The target was an archaeal dCTP deaminase.

Target sequence: MLDSLRTGEIKLEPSDLSSCLNPAGYDLRCSKTVVLKPKQYELVATLETVELGLNVAAFLHIRSSLAREGVIGSFAVVDPGFRGQLTLNIHNVSEKEITLKEGERIVQIVFHSLGSAAKKGYNGSYQNSKGIVSSRRNKQ

Starting binder sequence: MDEEKFELFMDDLRASVEAMKKYGFTEEQREEVFEKDLENFDDLFGPDEEARQEVIDEPLEFFNN

Backbone model:
Amino acid sequence: MLDSLRTGEIKLEPSDLSSCLNPAGYDLRCSKTVVLKPKQYELVATLETVELGLNVAAFLHIRSSLAREGVIGSFAVVDPGFRGQLTLNIHNVSEKEITLKEGERIVQIVFHSLGSAAKKGYNGSYQNSKGIVSSRRNKQ
Amino acid sequence: MDEEKFELFMDDLRASVEAMKKYGFTEEQREEVFEKDLENFDDLFGPDEEARQEVIDEPLEFFNN
Repeated sequence: MLDSLRTGEIKLEPSDLSSCLNPAGYDLRCSKTVVLKPKQYELVATLETVELGLNVAAFLHIRSSLAREGVIGSFAVVDPGFRGQLTLNIHNVSEKEITLKEGERIVQIVFHSLGSAAKKGYNGSYQNSKGIVSSRRNKQ
Repeated sequence: MDEEKFELFMDDLRASVEAMKKYGFTEEQREEVFEKDLENFDDLFGPDEEARQEVIDEPLEFFNN
């Protein structure tokens, strides 16, 4: 992972390698404090902007401490060529209120080098996202 | 077992498996991703051996077809 950051295949801004880097990946932080009521889902933006080259894909994994409290995410894949803050779909499936604090590490991103670069990078509605990006299907 | 919680987990797992096939993940890369997914299952659901076996079996079935 550290070598990929230095080669520019992966960019994380702002980054805090001393606090967030771990052997398997990088812990992305919550951009704003969010209160999750029991059984509620919310959209949560990462503090970091993530940029992937065409030869990299990534997966997100909720941190173990949050999973043990009953936090589950629907993250799927971060596609090659994606640029932006990530908007995470986070569910509190517990019976207790859970607060995610601004700057708190919430998900680990794990990067995977691809044997062949993706033919087309991500160019969807959320490219270059900043903050929490709501659904764009209902805007009038 | 909270079935809605399990289906949320399984839907994300299925999406990740589809992505790994799409981007040509190696067997070693798939095993790495799957190991993290299984740790996440254990954190969320605790000891449920029958449900855990479904999580193990899903990627095998997908990649063998």

All structures and binding effects described here are model predictions, and experiments might show otherwise.

In the first round, the replacements D12E, A19Y and Q29E were predicted to decrease the binder's affinity greatly. In the starting design, Asp12 had hydrogen-bonded to the target backbone at Phe75 and Ala76, Ala19 had rested against the target's Phe59 and Val77, and Gln29 had bonded to the backbone of its Ser113. The variant could not be placed reliably on the target, so its contacts were unknown. A tyrosine may have been too large for the space alanine filled, but any of the replacements could have contributed.

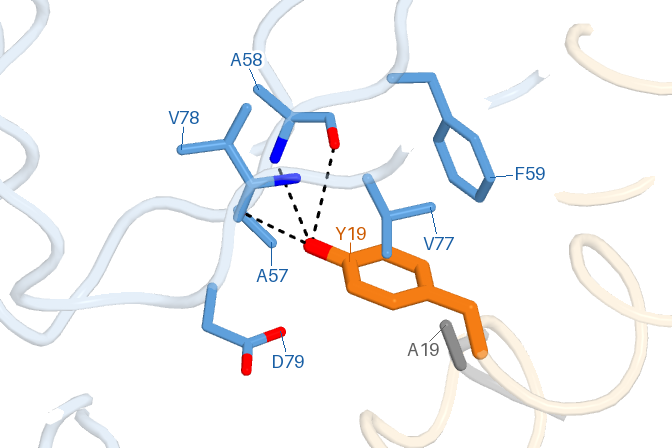
The A19Y replacement near target Phe59, Val77 and Asp79, with the old side chain in gray, the new one in orange and target residues in blue. The close-ups each come from a single predicted structure, whose polar contacts are dashed; only those that persist from model to model count as bonds in the text.

With A19Q, M20Q and Q29R, predicted binding deteriorated sharply versus the starting design, which remained the incumbent. Again no trustworthy complex emerged. The binder's Ala19 and Met20 had both lain against target Phe59, and polar amides would plausibly cover that aromatic ring less well.

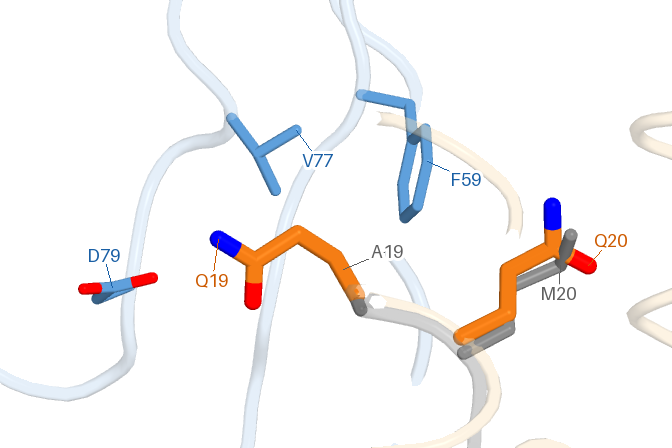
A19Q and M20Q beside target Phe59, Val77 and Asp79.

Given A19L, K22D and Y23D, modelled binding dropped steeply, and the binder's placement was uncertain. Its Tyr23 had hydrogen-bonded to target Asp79 and packed against Pro80 and Leu114, while its Lys22 had only grazed Asp79. Removing the ring and introducing negative charges near that acidic residue may have been costly, as may the enlargement of position 19.

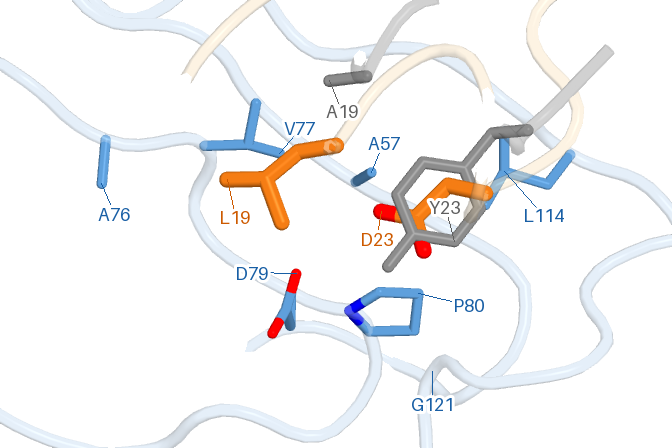
Y23D and A19L with target Val77, Asp79, Pro80 and Leu114.

The variant carrying L8F, E32R and V33I was impaired in predicted binding. In the binder's first helix, Leu8 had contacted target Ile72 and His91, whereas phenylalanine reached Ile72, Gly73 and Ser74. In the second helix, Arg32 lost the glutamate's contact with target His112, while Ile33 preserved the valine's packing against Phe59 and His112. Either lost histidine contact might have mattered.

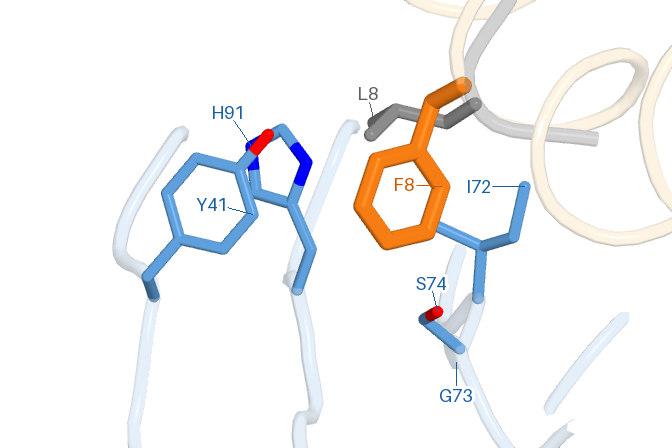
L8F among target Ile72, Gly73, Ser74 and His91.

The single replacement K5A was predicted to increase affinity, and this variant became the incumbent. Lysine and alanine both packed against target Val93, so the contacts alone did not explain the gain. Alanine favors helix formation, and it may have offered the same nonpolar contact without bringing a long, charged side chain to the interface.

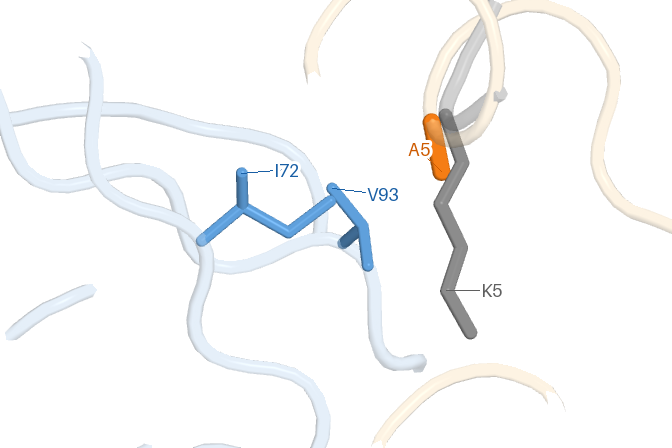
K5A near target Ile72 and Val93.

With D12Q, A15I and S16Y, computed binding improved over the incumbent, and all three were carried forward. The binder's Ser16 had touched only target Phe59. Tyrosine extended the packing to Val77 and hydrogen-bonded to the target backbone at Leu60 and Ala76, a suitable arrangement for a surface where nonpolar side chains adjoin accessible backbone groups.

Binder Gln12 kept the aspartate's bond to the target's Phe75 backbone and packed against that residue, but gave up the bond to Ala76. Binder Ile15 brushed target Phe75 and Val77, where alanine had made no lasting contact. Elsewhere in the binder, Tyr23 took over from Phe25 against target Ala57, and Asn40 lost a bond to the Ile62 backbone. The tyrosine made the most conspicuous additions, although its contribution was not isolated.

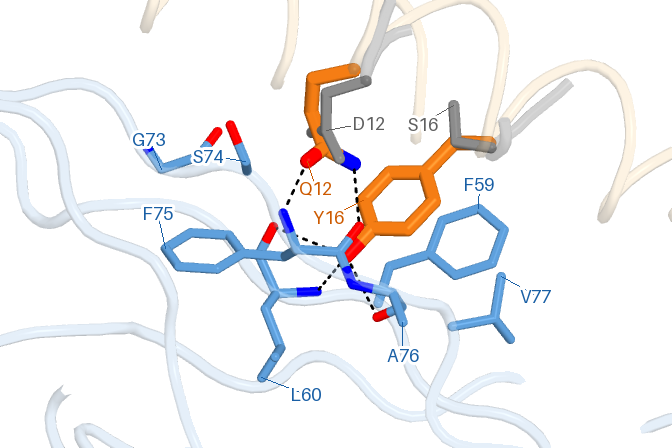
S16Y and D12Q with target Phe59, Leu60, Phe75, Ala76 and Val77.

Predicted binding fell when Q12E was introduced alone. Glutamate retained the packing and backbone bond at target Phe75 and also touched Ser74, so lost contacts did not account for the decline. The two side chains are nearly identical in shape, which suggested that a negative charge was less welcome here than a neutral amide, perhaps because it costs more to strip of water.

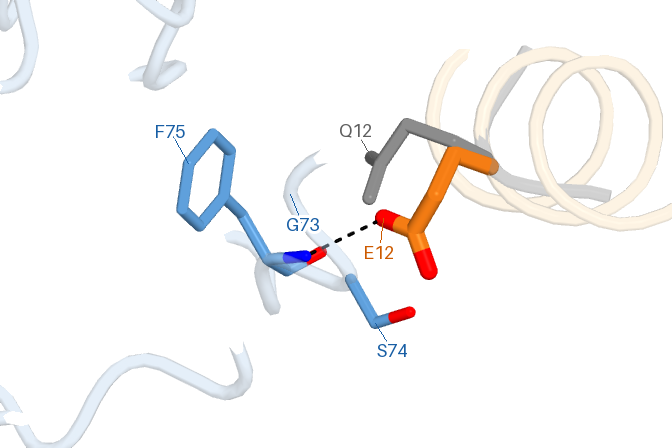
Q12E beside target Gly73, Ser74 and Phe75.

The D2H, K36L and L44K variant showed weaker modelled binding. Histidine at binder position 2 forfeited the salt bridge to target Lys39. Leucine at position 36 packed against target His61 and Val110 but could not reproduce the lysine's hydrogen bond to Gln108. Lysine at position 44 stayed against target Gly70 and Ile72 but lost Ala67, and placed a charge on a nonpolar patch. Each replacement thus carried a plausible cost.

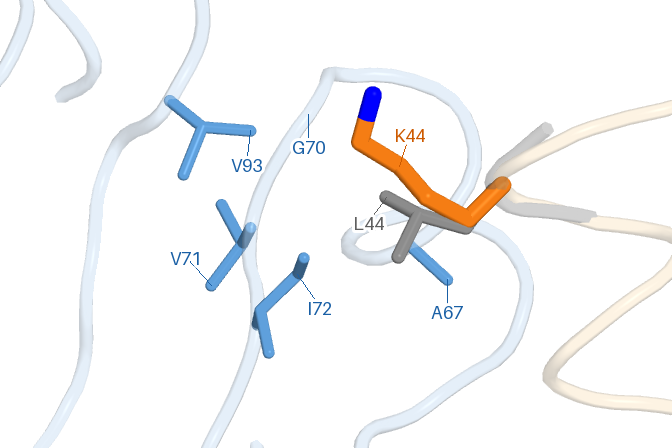
L44K near target Ala67, Gly70 and Ile72.

Together, A19I and F25Y were predicted to reduce affinity greatly. Both residues kept their partners, and Tyr25, in the loop between the binder's helices, even added a hydrogen bond to target His112. The losses appeared nearby, where binder Tyr16 parted from target Val77 and the Ala76 backbone, and binder Tyr23 from target Ala57. The added bulk may have displaced these neighbors, so that a locally richer interface fitted less well overall.

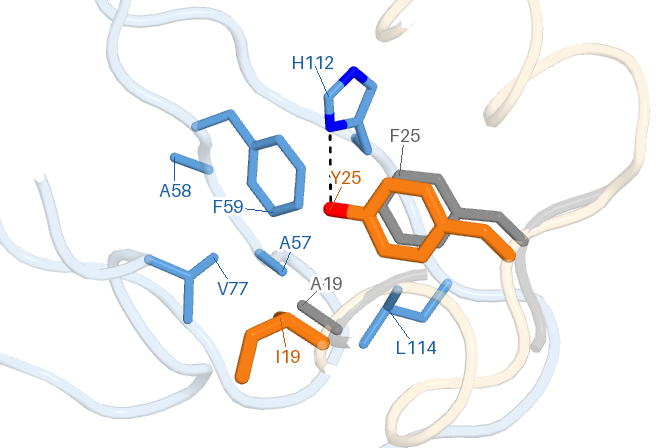
F25Y and A19I with target Phe59, Val77, His112 and Leu114.

With Y16W, A19M and K22Y, expected binding deteriorated versus the incumbent. Tryptophan packed against target Phe59, Leu60 and His61 and bonded to the Phe75 backbone, but abandoned Val77 and the tyrosine's bonds to Leu60 and Ala76. Binder Met19 touched target Val77 but no longer Phe59, and position 22 remained out of steady contact. Larger side chains apparently rearranged the fit to this patch without improving it.

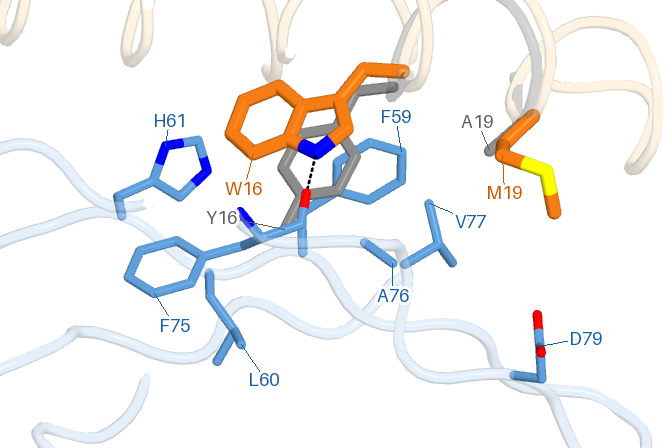
Y16W and A19M with target Phe59, Leu60, His61, Phe75 and Val77.

Given A5S, Q12L and Y16I, predicted binding dropped steeply. Binder Ser5 still met target Val93, but Leu12 only skimmed the target, and Ile16 retained just the contact with Phe59. Neither aliphatic side chain could hydrogen-bond to the target backbone as its predecessor had. New bonds from the binder's second helix, Asp37 to target His61 and Asn40 to Ile62, evidently did not compensate.

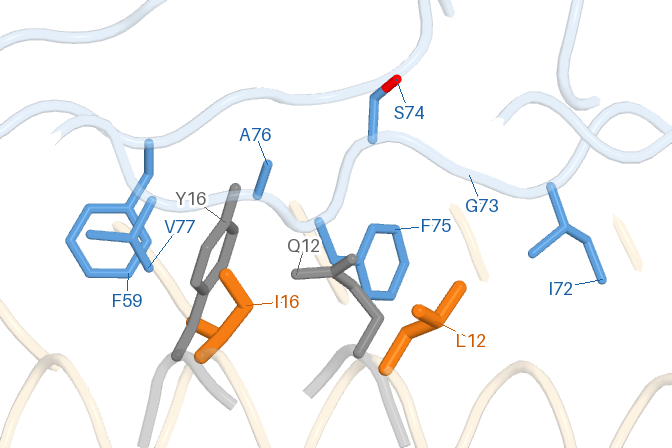
Y16I and Q12L near target Phe59, Phe75, Ala76 and Val77.

The F34L and D37I variant was essentially unchanged in computed binding and was not adopted. Both positions lay in the binder's second helix. Position 34 had no persistent contact with the target, and position 37 only grazed target His61 as either aspartate or isoleucine, consistent with the lack of effect.

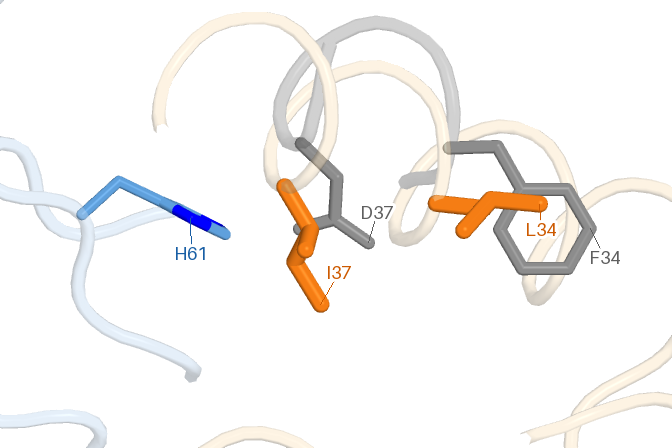
D37I and F34L, shown with target His61.

The replacements E32M, K36R and L44H were predicted to leave affinity about the same, and the incumbent stood. Binder position 32 gave up only marginal contacts. Arginine preserved the lysine's packing against target His61 and its bond to Gln108, as another long hydrogen-bond donor might be expected to do. Histidine lost target Gly70 but stayed against Ala67 and Ile72 and bonded to the Ala67 backbone, which may have offset its greater polarity.

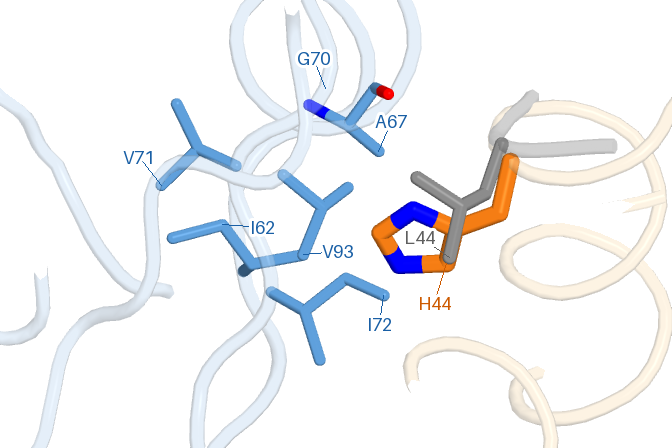
L44H among target Ala67, Gly70 and Ile72.

With A5Q, A19R and E32D, modelled binding declined. Binder Gln5 added a bond to the backbone of target Val93, and Arg19 formed a salt bridge with target Asp79 while losing Phe59. Binder Asp32 made no steady contact. Meanwhile, the binder's Tyr16 shifted toward target Leu60 and His61 and lost its bond to Ala76, and its Asp2 separated from target Lys39. The new polar interactions seemed insufficient to repay these disturbances.

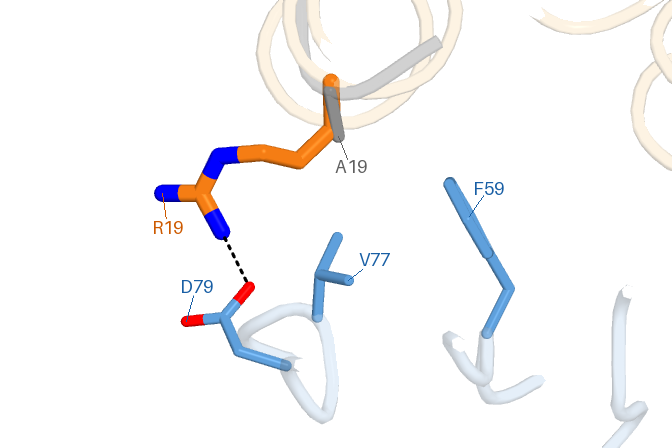
A19R beside target Phe59, Val77 and Asp79.

Given E18R, F34L and D37I, predicted binding rose, and the variant became the incumbent. Since the latter two replacements had been neutral as a pair, the comparison pointed to E18R, at least in their company. Yet position 18 held no steady contact with the target before or after. Binder Asn40 regained its bond to the target's Ile62 backbone while Tyr16 lost its bond to Ala76, an exchange that did not clearly explain the gain. Arginine may have acted indirectly, by easing the binder's strong negative charge.

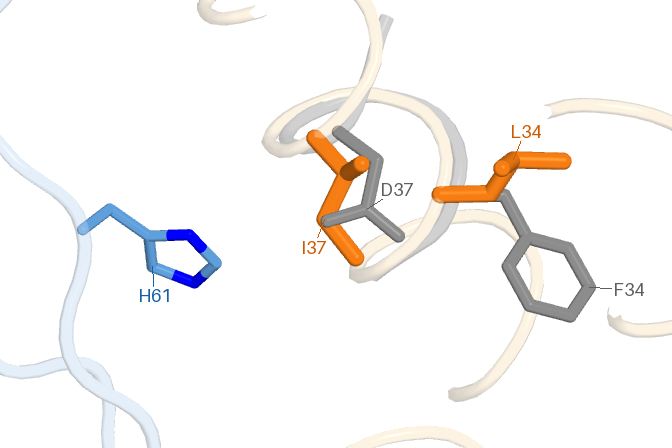
D37I and F34L, with target His61 drawn alongside.

The V17L and D48E variant was improved in predicted binding, and both replacements were retained. Neither position, in the binder's first helix and a loop respectively, was in stable contact with the target, so the interface offered no explanation. Leucine generally suits a helix better than valine and may have steadied the fold.

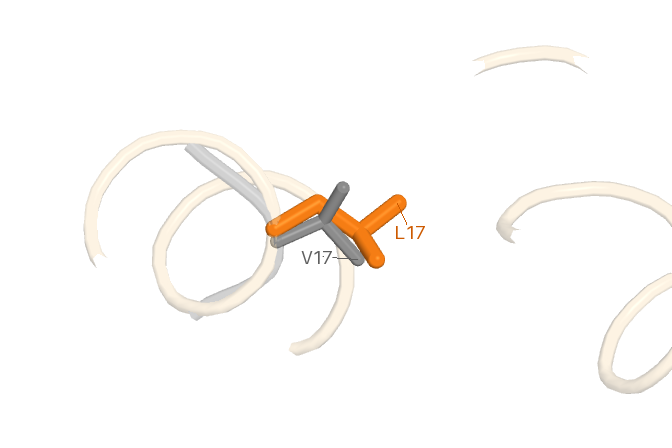
V17L, with no target residue close enough to be drawn.

The combination of L8E and E32I was predicted to have little effect on affinity and was not kept. Binder Leu8 had by then contacted only target His91. Glutamate hydrogen-bonded to that histidine and also reached Tyr41 and Ile72, while binder Ile32 lightly touched target His112. The cost of partly burying a carboxylate may have cancelled the added interactions.

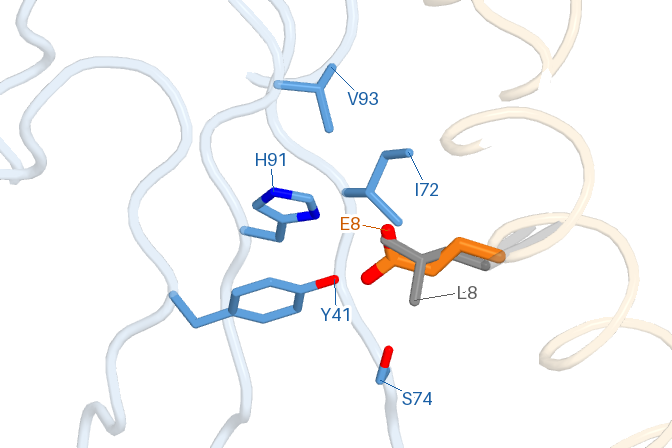
L8E near target Tyr41, Ile72 and His91.

With L8H, Y16M and L44Y, computed binding deteriorated versus the incumbent. Binder His8 left target His91 and bonded to Ser74 and the Gly73 backbone. Binder Tyr44 spread across target Ile62, Ala67, Val71 and Ile72 and bonded to the Val71 backbone. However, Met16, although it packed against target Phe59, His61 and Ala76, lost Val77 and the bond to Leu60. The binder's Asp2, Ala5 and Tyr23 also lost contacts, suggesting that the gains came at the expense of the wider fit.

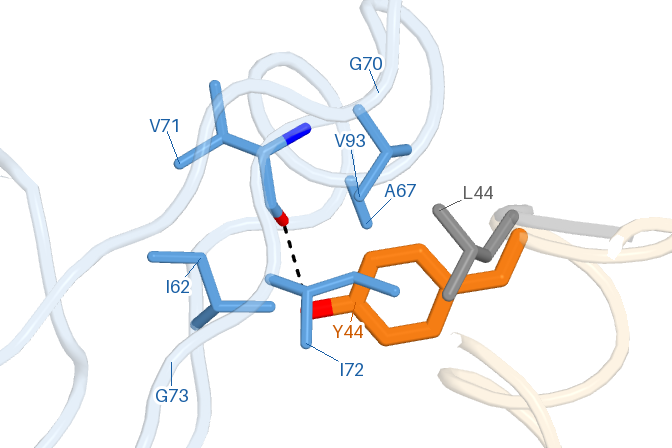
L44Y with target Ile62, Ala67, Val71 and Ile72.

Given Y16T and N40M, predicted binding dropped sharply. Threonine kept target Phe59 but reached neither Val77 nor the Leu60 backbone. Methionine packed against target His61, Ile62 and Phe75 in place of the asparagine's bond to the Ile62 backbone. Both replacements sacrificed a backbone hydrogen bond, and their effects could not be separated.

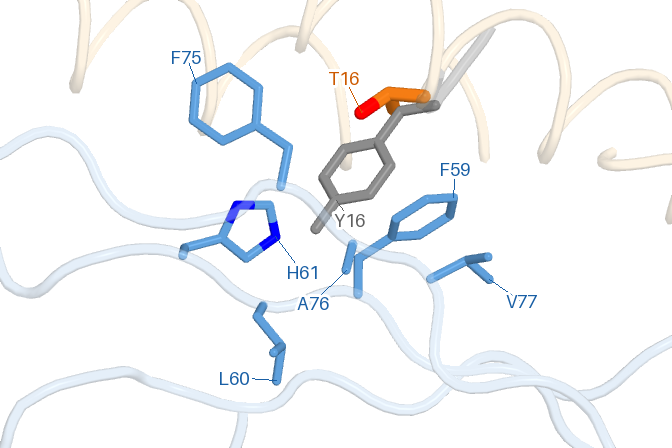
Y16T near target Phe59, Leu60 and Val77.

The best design was therefore the incumbent established by V17L and D48E, which also carried K5A, D12Q, A15I, S16Y, E18R, F34L and D37I. Its modelled interface was confident, and its predicted binding was far better than that of the starting design.

Final binder sequence: MDEEAFELFMDQLRIYLRAMKKYGFTEEQREEVLEKILENFDDLFGPEEEARQEVIDEPLEFFNN

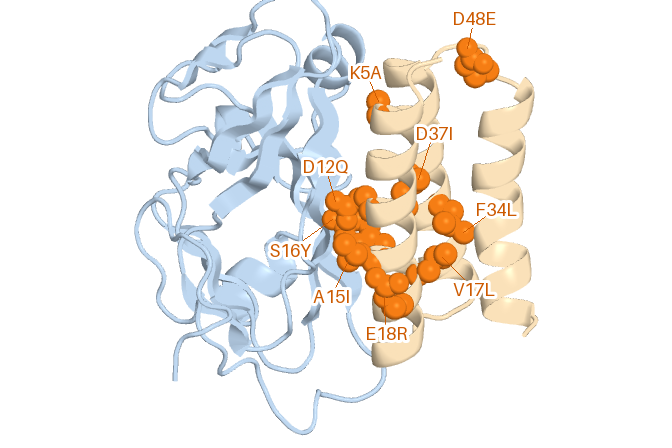
The whole final complex, with the target in pale blue, the binder in pale orange and side chains that differ from the start as orange spheres.

The predictions favored a binder that covered the target's Phe59 and its neighbors with closely fitted nonpolar side chains, here Tyr16, Ala19, Met20, Phe25 and Val33, with Tyr23 extending the surface to target Pro80 and Leu114 and bonding to Asp79. Position 16 appeared to need both an aromatic ring and a hydroxyl able to reach the target backbone, and position 19 appeared to need a small side chain. Every variant that replaced Tyr16 or Ala19 fared worse, although each carried other replacements too.

Around this core, the favored design used neutral amides at binder positions 12, 29 and 40 to bond to the target backbone, and a long basic residue at 36 to reach target Gln108. Its Asp2 and Asp43 paired with target Lys39 and Arg68, though Asp43 was never varied. Alanine was preferred to lysine at binder position 5, and leucines at 8 and 44 covered target His91 and Ile72, with glutamate and histidine respectively tolerated in neutral variants. The predictions argued against glutamate at position 12, bulk at 19, and new contacts gained by displacing established ones. They also showed that positions away from the target could matter, possibly through the binder's own charge and stability.